Designing a minibinder for a PqqD family protein

The target is a PqqD family protein from Eubacteriales.

Target sequence: MIRKRENIVARVIHDSYFLIDIKQNYLDDKARIYEVNEIGYYIWKQLDVVSDVDDIVDLLSNEITEDINRNFIKKDVVEFLNALQSEKFLEVIDGGK

Starting binder sequence: SKKESIREYAEDLYDELKEVVKEIGPEIAKKLIEILRKKYEELVENGELSVSDLEYLDSVFARALQ

The two are predicted to dock like this:
């Protein structure tokens, strides 16, 4: 089960897509801005309504007009979600639903 | 066209940035603007944007932070 960490805002500024960690009251100065592409921004938004990798892959597959193998799409989604987790933009959830 | 609409582009950017600054605060917004400015600098290096256009965008960035 995958959930977005609180205090992360997603914003589009013209052709640029950002995930912004807005915790500015911490003593460390680690305000973090993570730029994503349009597909990454879409994936981030879908985490508002689904929490399962396979559901994200299904939603993204329906948006893609190219005939792309689902396993390739899933690999890219997992890679992106791992990057978000590495940047601490996702909550670590132990086997919850 | 991009050249014809640089003023419109910049004013839309101002409107978007002003809302974002309200939400994330000026300190985080400065970091965001540095990232955006680097993109426009690359366009100047490539000849796709003029130095005067970048200076205009810098004025937009400054206004948005006020």
């Amino acid at each position: 089960m995958i959930r977005k960490r609180e205090n992360i805002v997603a914003r589009v500024i013209h052709d640029s897509y950002f995930l912004i960690d807005i915790k500015q009251n911490y003593l460390d100065d680690k305000a973090r801005i993570y730029e994503v592409n349009e597909i990454g921004y879409y994936i981030w938004k879908q985490l508002d309504v689904v929490s399962d990798v396979d559901d994200i892959v299904d939603l993204l597959s329906n948006e893609i007009t190219e005939d792309i193998n689902r396993n390739f799409i899933k690999k890219d989604v997992v890679e992106f979600l791992n990057a978000l987790q590495s940047e601490k933009f996702l909550e670590v959830i132990d086997g919850g639903k | 066209s991009k050249k014809e609409s640089i003023r419109e582009y910049a004013e839309d950017l101002y409107d978007e940035l002003k809302e974002v600054v309200k939400e994330i605060g000026p300190e985080i917004a400065k970091k965001l603007i540095e990232i955006l400015r680097k993109k426009y600098e690359e366009l100047v290096e490539n000849g796709e944007l003029s130095v005067s256009d970048l200076e205009y965008l810098d004025s937009v960035f400054a206004r948005a932070l006020q």

Every structure and effect on binding here is a computed prediction, and none has been measured.

1. Problem: If we change the binder's Leu13 to Thr and Glu23 to Trp, should we expect an improvement? Solution: No, expect a large decline. In the starting design, our incumbent, Leu13 rests against target His14 and Glu23 forms a salt bridge with target Arg11. The variant has no reliable placement on the target. Losing the charge pair may matter, but the two changes cannot be separated.

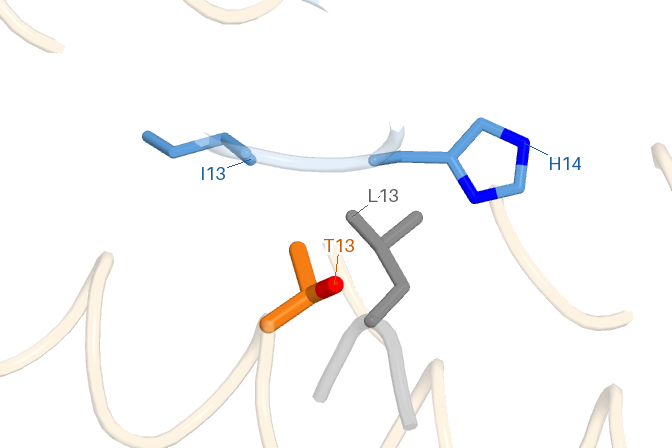
Binder Leu13 to Thr near target Ile13 and His14, with the old side chain gray, the new one orange and target residues blue. In every panel, a dashed line is a polar contact in that particular model; the description keeps to bonds found in a majority of the models.

2. Problem: Say we engineer Tyr9 to Ala and Leu13 to Gln into the binder. Gain, loss, or no real change? Solution: No real change is predicted, and the incumbent stays. Ala9 gives up contact with target His14, while Gln13 hydrogen-bonds to that residue's backbone. Binder Glu16 loses its hydrogen bonds there, but binder Tyr40 and Phe61 make new contacts, suggesting that the histidine accepts alternative partners.

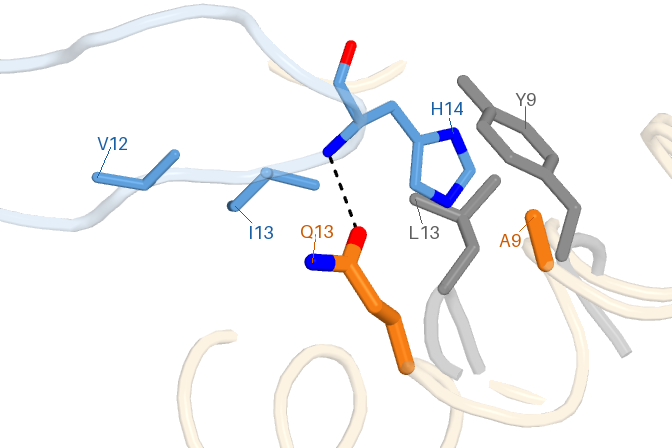
Binder Leu13 to Gln and Tyr9 to Ala, with target Val12, Ile13 and His14.

3. Problem: Which way does predicted affinity move with binder Tyr9 to Thr and Leu17 to Arg? Solution: Sharply downward. Tyr9 normally touches target His14, and Leu17 lies against target Ile13. No dependable complex emerges, plausibly because arginine brings a charge to a hydrophobic contact.

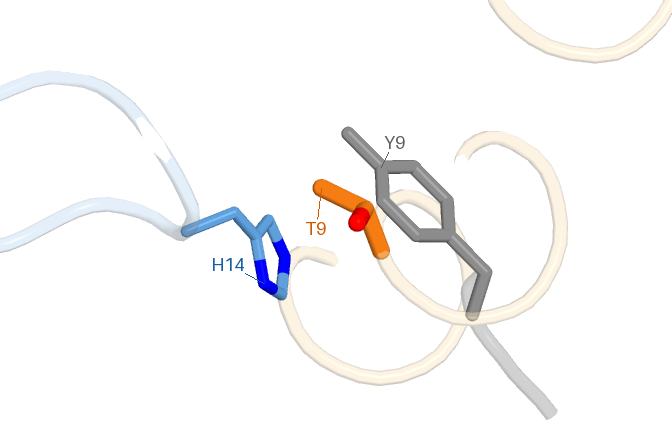
Binder Tyr9 to Thr beside target His14.

4. Problem: Should we expect Gly25 to Val and Ile28 to Pro to improve the binder? Solution: No, expect a decline. Ile28 sits against target Ile22, Gln24 and Ala31, whereas Pro28 only grazes the surface, as does Val25 in the binder's loop. Proline offers less reach, and replacing glycine may also constrain the turn between the helices.

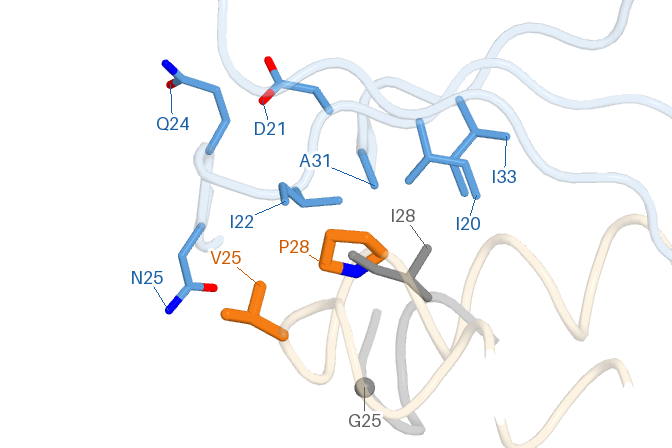
Binder Ile28 to Pro and Gly25 to Val near target Asp21, Ile22, Gln24 and Ile33.

5. Problem: Suppose the binder takes Glu23 to Arg and Leu32 to Pro. Does binding gain, lose or hold? Solution: A large loss is predicted. The salt bridge to target Arg11 becomes an encounter between positive charges. Pro32 keeps Leu32's contacts with target Phe18 and Ile33 but misses target Ile13. Both repulsion and proline's disruption of a helix could contribute.

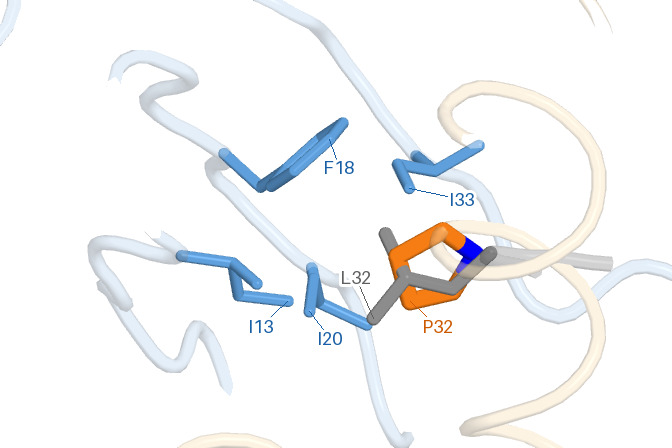
Binder Leu32 to Pro among target Ile13, Phe18, Ile20 and Ile33.

6. Problem: Where does modelled affinity go with binder Tyr9 to Ser, Leu32 to Trp and Lys39 to Gln? Solution: Far downward, with no trustworthy bound structure. Tryptophan may be too bulky for Leu32's place among target Ile13, Phe18 and Ile33. Glutamine also cannot reproduce Lys39's salt bridge to target Glu35, and serine offers target His14 less surface.

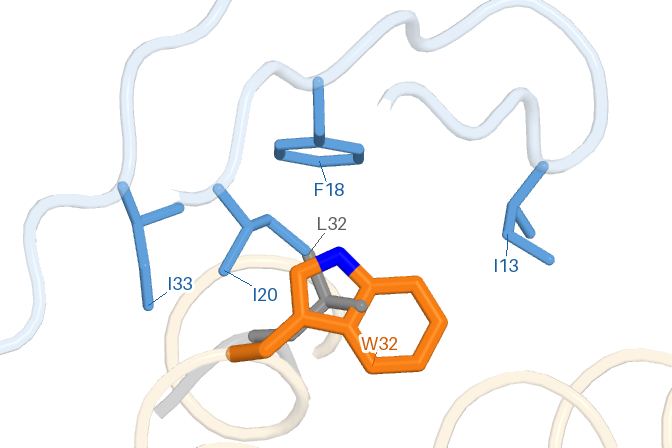
Binder Leu32 to Trp with target Ile13, Phe18, Ile20 and Ile33.

7. Problem: If we introduce Glu23 to Asp, Gly25 to Pro and Leu32 to Arg, should the binder improve? Solution: No, expect a steep decline. The variant cannot be placed with confidence, so we reason from the incumbent. Arginine would put a charge on the target's hydrophobic patch, the shorter aspartate might miss target Arg11, and proline could strain the loop.

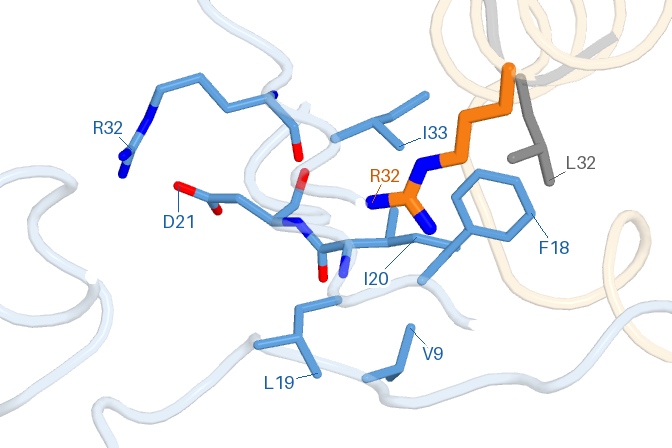
Binder Leu32 to Arg near target Phe18, Ile20 and Ile33.

8. Problem: Say we give the binder Asp12 to Asn, Glu16 to Met and Leu17 to Arg. Gain, loss, or neither? Solution: A large predicted loss. None of the new residues keeps a steady contact. Glu16's hydrogen bonds to target His14 disappear, as do those from the backbones of binder Tyr9 and Leu13, and Leu17's contact with target Ile13 is gone. A new salt bridge from binder Lys31 to target Asp29 evidently cannot compensate.

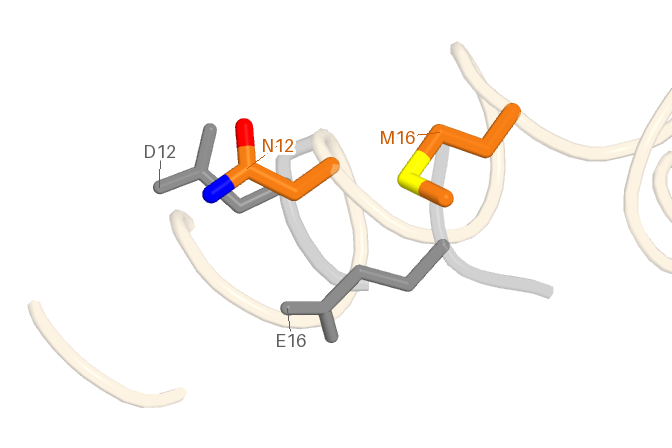
Binder Glu16 to Met and Asp12 to Asn, with no target residue drawn.

9. Problem: In which direction do binder Ile24 to Val, Ile28 to Val and Ile35 to Trp move computed affinity? Solution: Steeply downward. Val24 keeps target Ile22 but loses target Ile20, and Val28 makes only glancing contact. Trp35 stays on target Phe18 while trading target Ile33 for Glu35. Together, the changes seem to loosen the hydrophobic fit.

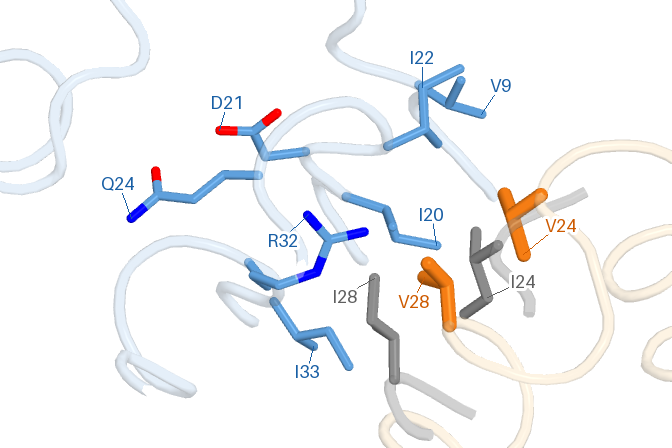
Binder Ile28 to Val and Ile24 to Val near target Ile20, Ile22 and Ile33.

10. Problem: Would we expect a better binder from Glu16 to Ile, Leu36 to Phe and Lys39 to Tyr? Solution: No, expect a much poorer one, without a convincing docked arrangement. Isoleucine cannot make Glu16's side-chain hydrogen bonds to target His14, and tyrosine lacks the charge that pairs with target Glu35. What phenylalanine does at Leu36's site, against target Ile13 and Phe18, cannot be read from this variant.

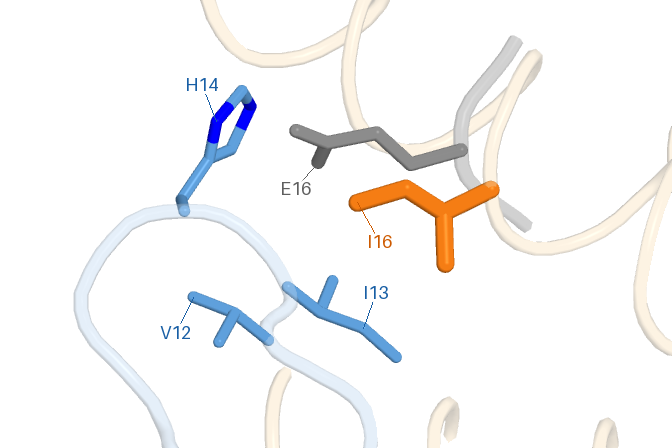
Binder Glu16 to Ile beside target Val12, Ile13 and His14.

11. Problem: Put Glu23 to Arg and Ile24 to His into the binder. Gain, loss, or no real change? Solution: A loss is predicted. Arg23 again sets a positive charge near target Arg11, and His24 retains target Ile22 but not Ile20. Replacing attraction with repulsion is a likely contributor, despite some new packing elsewhere.

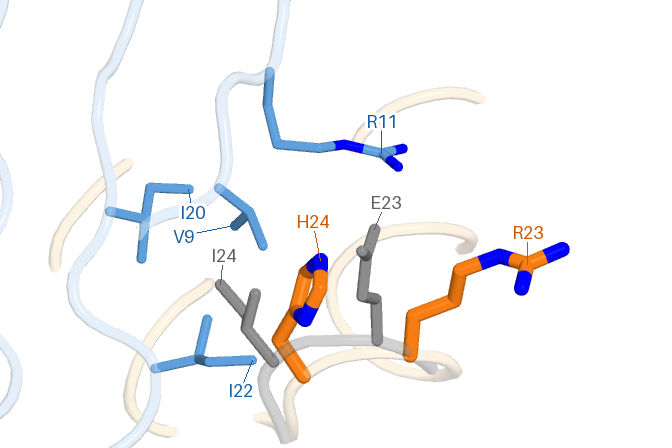
Binder Ile24 to His and Glu23 to Arg with target Val9, Arg11, Ile20 and Ile22.

12. Problem: How does predicted affinity respond to binder Tyr9 to Asn, Val20 to Asp and Leu32 to Tyr? Solution: It falls a long way, and the binding position becomes uncertain. Val20 and Leu32 both touch target Ile13 in the incumbent. A carboxylate and a large hydroxyl-bearing ring probably suit that nonpolar neighbour poorly.

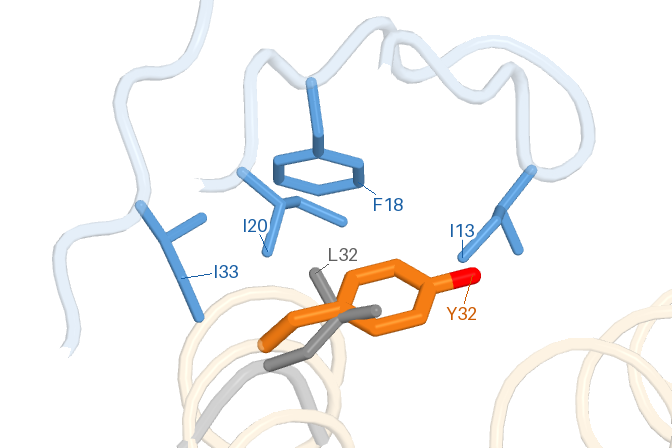
Binder Leu32 to Tyr among target Ile13, Phe18, Ile20 and Ile33.

13. Problem: With Tyr9 to Ser, Ile24 to Phe and Ile28 to Ser, should the binder improve? Solution: No, expect a large decline. Phe24 adds target Val9 to the contacts Ile24 makes, but Ser28 only brushes target Ala31 and Ile33, and several contacts with target His14 fade. The added ring apparently cannot offset what is lost with the two small serines.

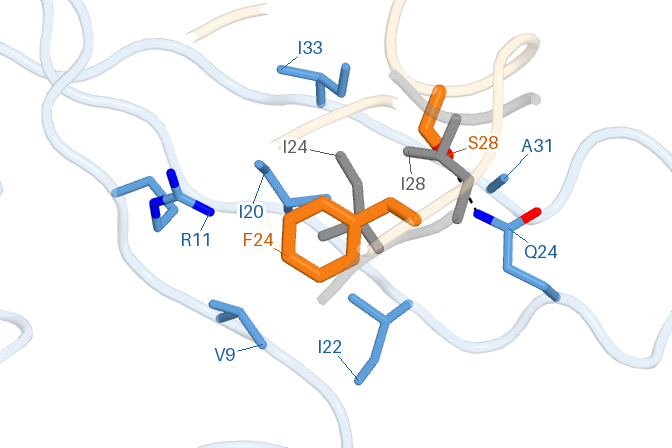
Binder Ile28 to Ser and Ile24 to Phe near target Val9, Ile20, Ile22 and Ala31.

14. Problem: Say the binder receives Ile28 to Leu, Leu32 to Ala and Leu36 to Phe. Does binding gain, lose or hold? Solution: A heavy loss is predicted. Leu28 keeps only target Ala31, and Ala32 scarcely reaches target Ile13 and Ile33. Phe36 adds target Ser16, but that probably does little to fill the space left by Leu32.

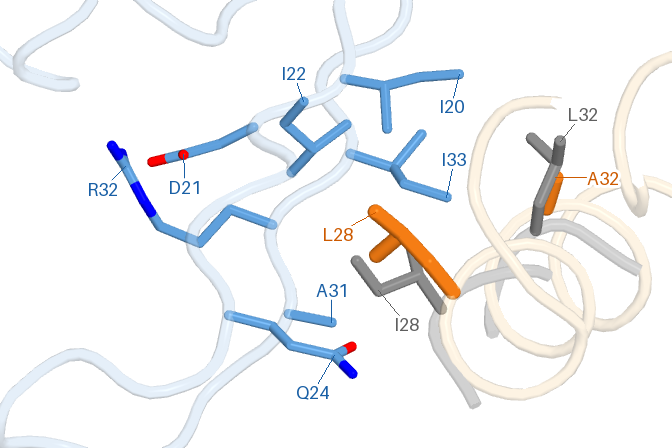
Binder Ile28 to Leu and Leu32 to Ala near target Ile20, Ile22, Ala31 and Ile33.

15. Problem: Which way does modelled affinity move with binder Leu13 to Ile, Val20 to Thr and Leu36 to Phe? Solution: It stays about level, and the incumbent remains. Thr20 and Phe36 preserve the old packing while adding target Arg11 and Ser16, respectively. Binder Ile13 makes only light contact, and target His14 loses several hydrogen bonds but gains one from binder Asp12. Phenylalanine at binder position 36 is thus tolerable, at least in this company.

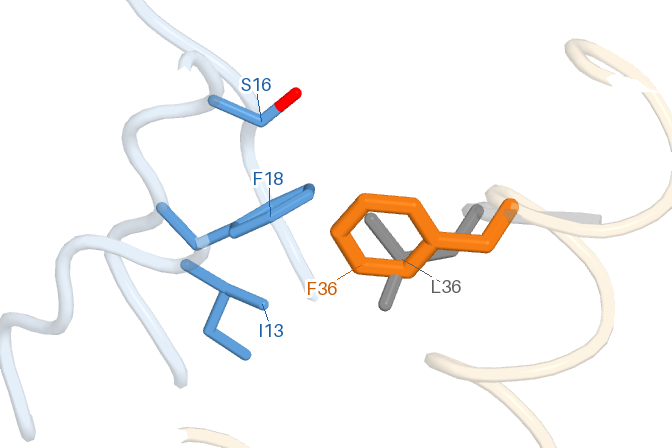
Binder Leu36 to Phe with target Ile13, Ser16 and Phe18.

16. Problem: If we introduce Glu16 to Asn and Ile24 to Asp, should the binder improve? Solution: Yes, improvement is expected, and this variant becomes the incumbent. Asn16 keeps a hydrogen bond to the backbone of target His14 and settles against target Val12 and Ile13. Asp24 trades packing on target Ile20 and Ile22 for a salt bridge with target Arg11, while binder Ile28 and Leu32 take up contact with target Ile20. Target His14 loses its bonds to the backbones of binder Tyr9 and Leu13 but gains one from binder Glu4. A new charge pair with the hydrophobic patch still covered could explain the gain, though neither change is tested alone.

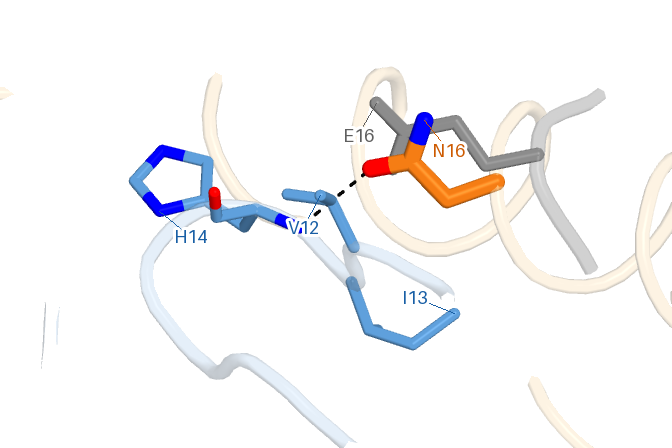
Binder Glu16 to Asn beside target Val12, Ile13 and His14.

17. Problem: Say we add binder Ile28 to Ala, Lys31 to Thr and Leu32 to Ile. Gain, loss, or neither? Solution: A large predicted loss against the new incumbent. Thr31 meets target Ile33, but Ala28 hardly reaches target Ile20, and Ile32 loses target Ile13 and Ile20. Binder Asn16 also drops its hydrogen bond. Shape may matter at position 32, since even leucine's isomer covers less of the patch here.

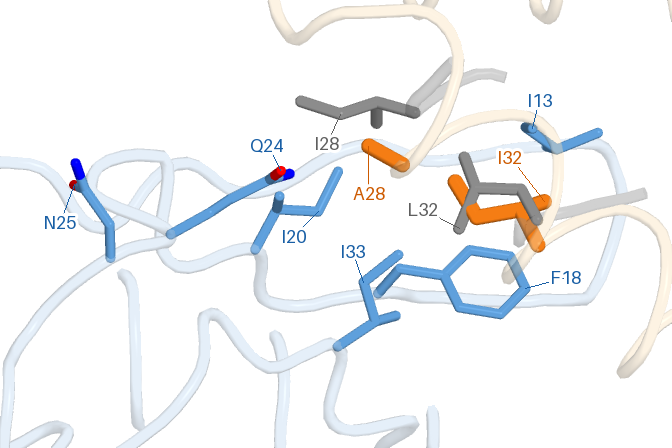
Binder Leu32 to Ile and Ile28 to Ala near target Ile13, Phe18, Ile20 and Ile33.

18. Problem: Where does predicted affinity go with binder Tyr9 to Ile, Lys31 to Gln and Lys38 to Gly? Solution: Upward, and all three changes join the incumbent. Where Lys31 only skims the surface, Gln31 lies against target Lys30, Ala31 and Ile33 and hydrogen-bonds to the backbone of that alanine. Ile9 touches target His14 as Tyr9 does, and position 38 has no steady contact before or after. The glutamine amide is therefore the likeliest contributor, although its effect is not isolated.

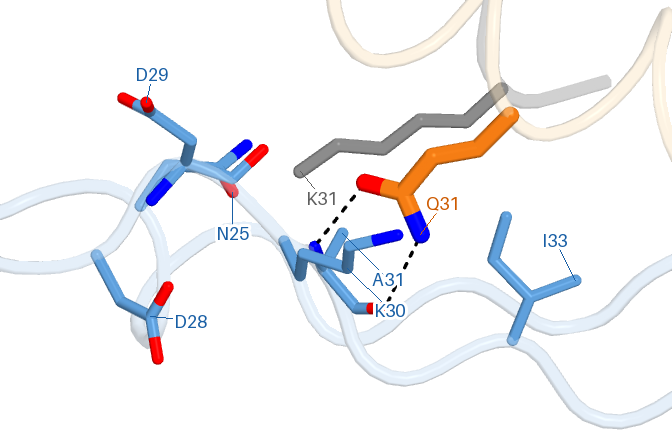
Binder Lys31 to Gln with target Asp29, Lys30, Ala31 and Ile33.

19. Problem: Should we expect Asp12 to Glu, Leu17 to Gln and Leu32 to Gln to improve the binder? Solution: No, expect a large decline, with no reliable complex. In the incumbent, Asp12 hydrogen-bonds to target His14, both leucines touch target Ile13, and Leu32 also meets target Phe18, Ile20 and Ile33. Polar amides would probably be costly to bury against these nonpolar side chains.

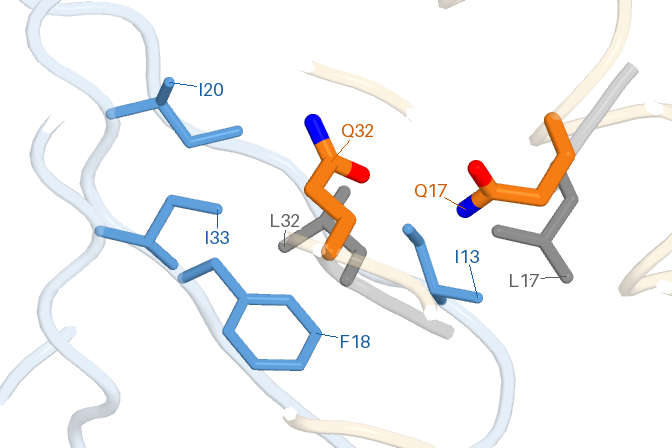
Binder Leu32 to Gln and Leu17 to Gln among target Ile13, Phe18, Ile20 and Ile33.

The best design overall is variant 18, which carries Tyr9 to Ile, Glu16 to Asn, Ile24 to Asp, Lys31 to Gln and Lys38 to Gly. It is predicted to be far better than the start, and its interface is modelled with confidence.

Final binder sequence: SKKESIREIAEDLYDNLKEVVKEDGPEIAKQLIEILRGKYEELVENGELSVSDLEYLDSVFARALQ

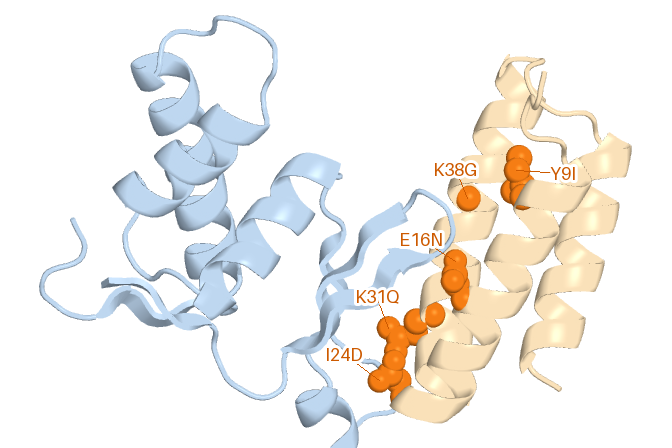
The final complex, with the target pale blue, the binder pale orange and side chains that differ from the start as orange spheres.

What does this target want from a binder? The predictions favor an aliphatic centre, with binder Leu17, Ile28, Leu32, Ile35 and Leu36 covering target Ile13, Phe18, Ile20 and Ile33. Every variant that replaces Leu17, Ile28 or Leu32 fares worse, though always alongside other changes, while position 36 can accommodate phenylalanine.

Around that centre, they favor amides at binder positions 16 and 31 that hydrogen-bond to the target backbone at His14 and Ala31. They also favor complementary charges, with binder Asp24 facing target Arg11 and binder Lys39 facing target Glu35. Target His14 accepts varied partners, here including binder Glu4, Ile9, Asp12 and Leu13. The predictions argue against a positive charge beside target Arg11, proline in the contacting part of the second helix, shrinking binder positions 28 or 32, large rings at 32, and polar or charged side chains at 17 or 32.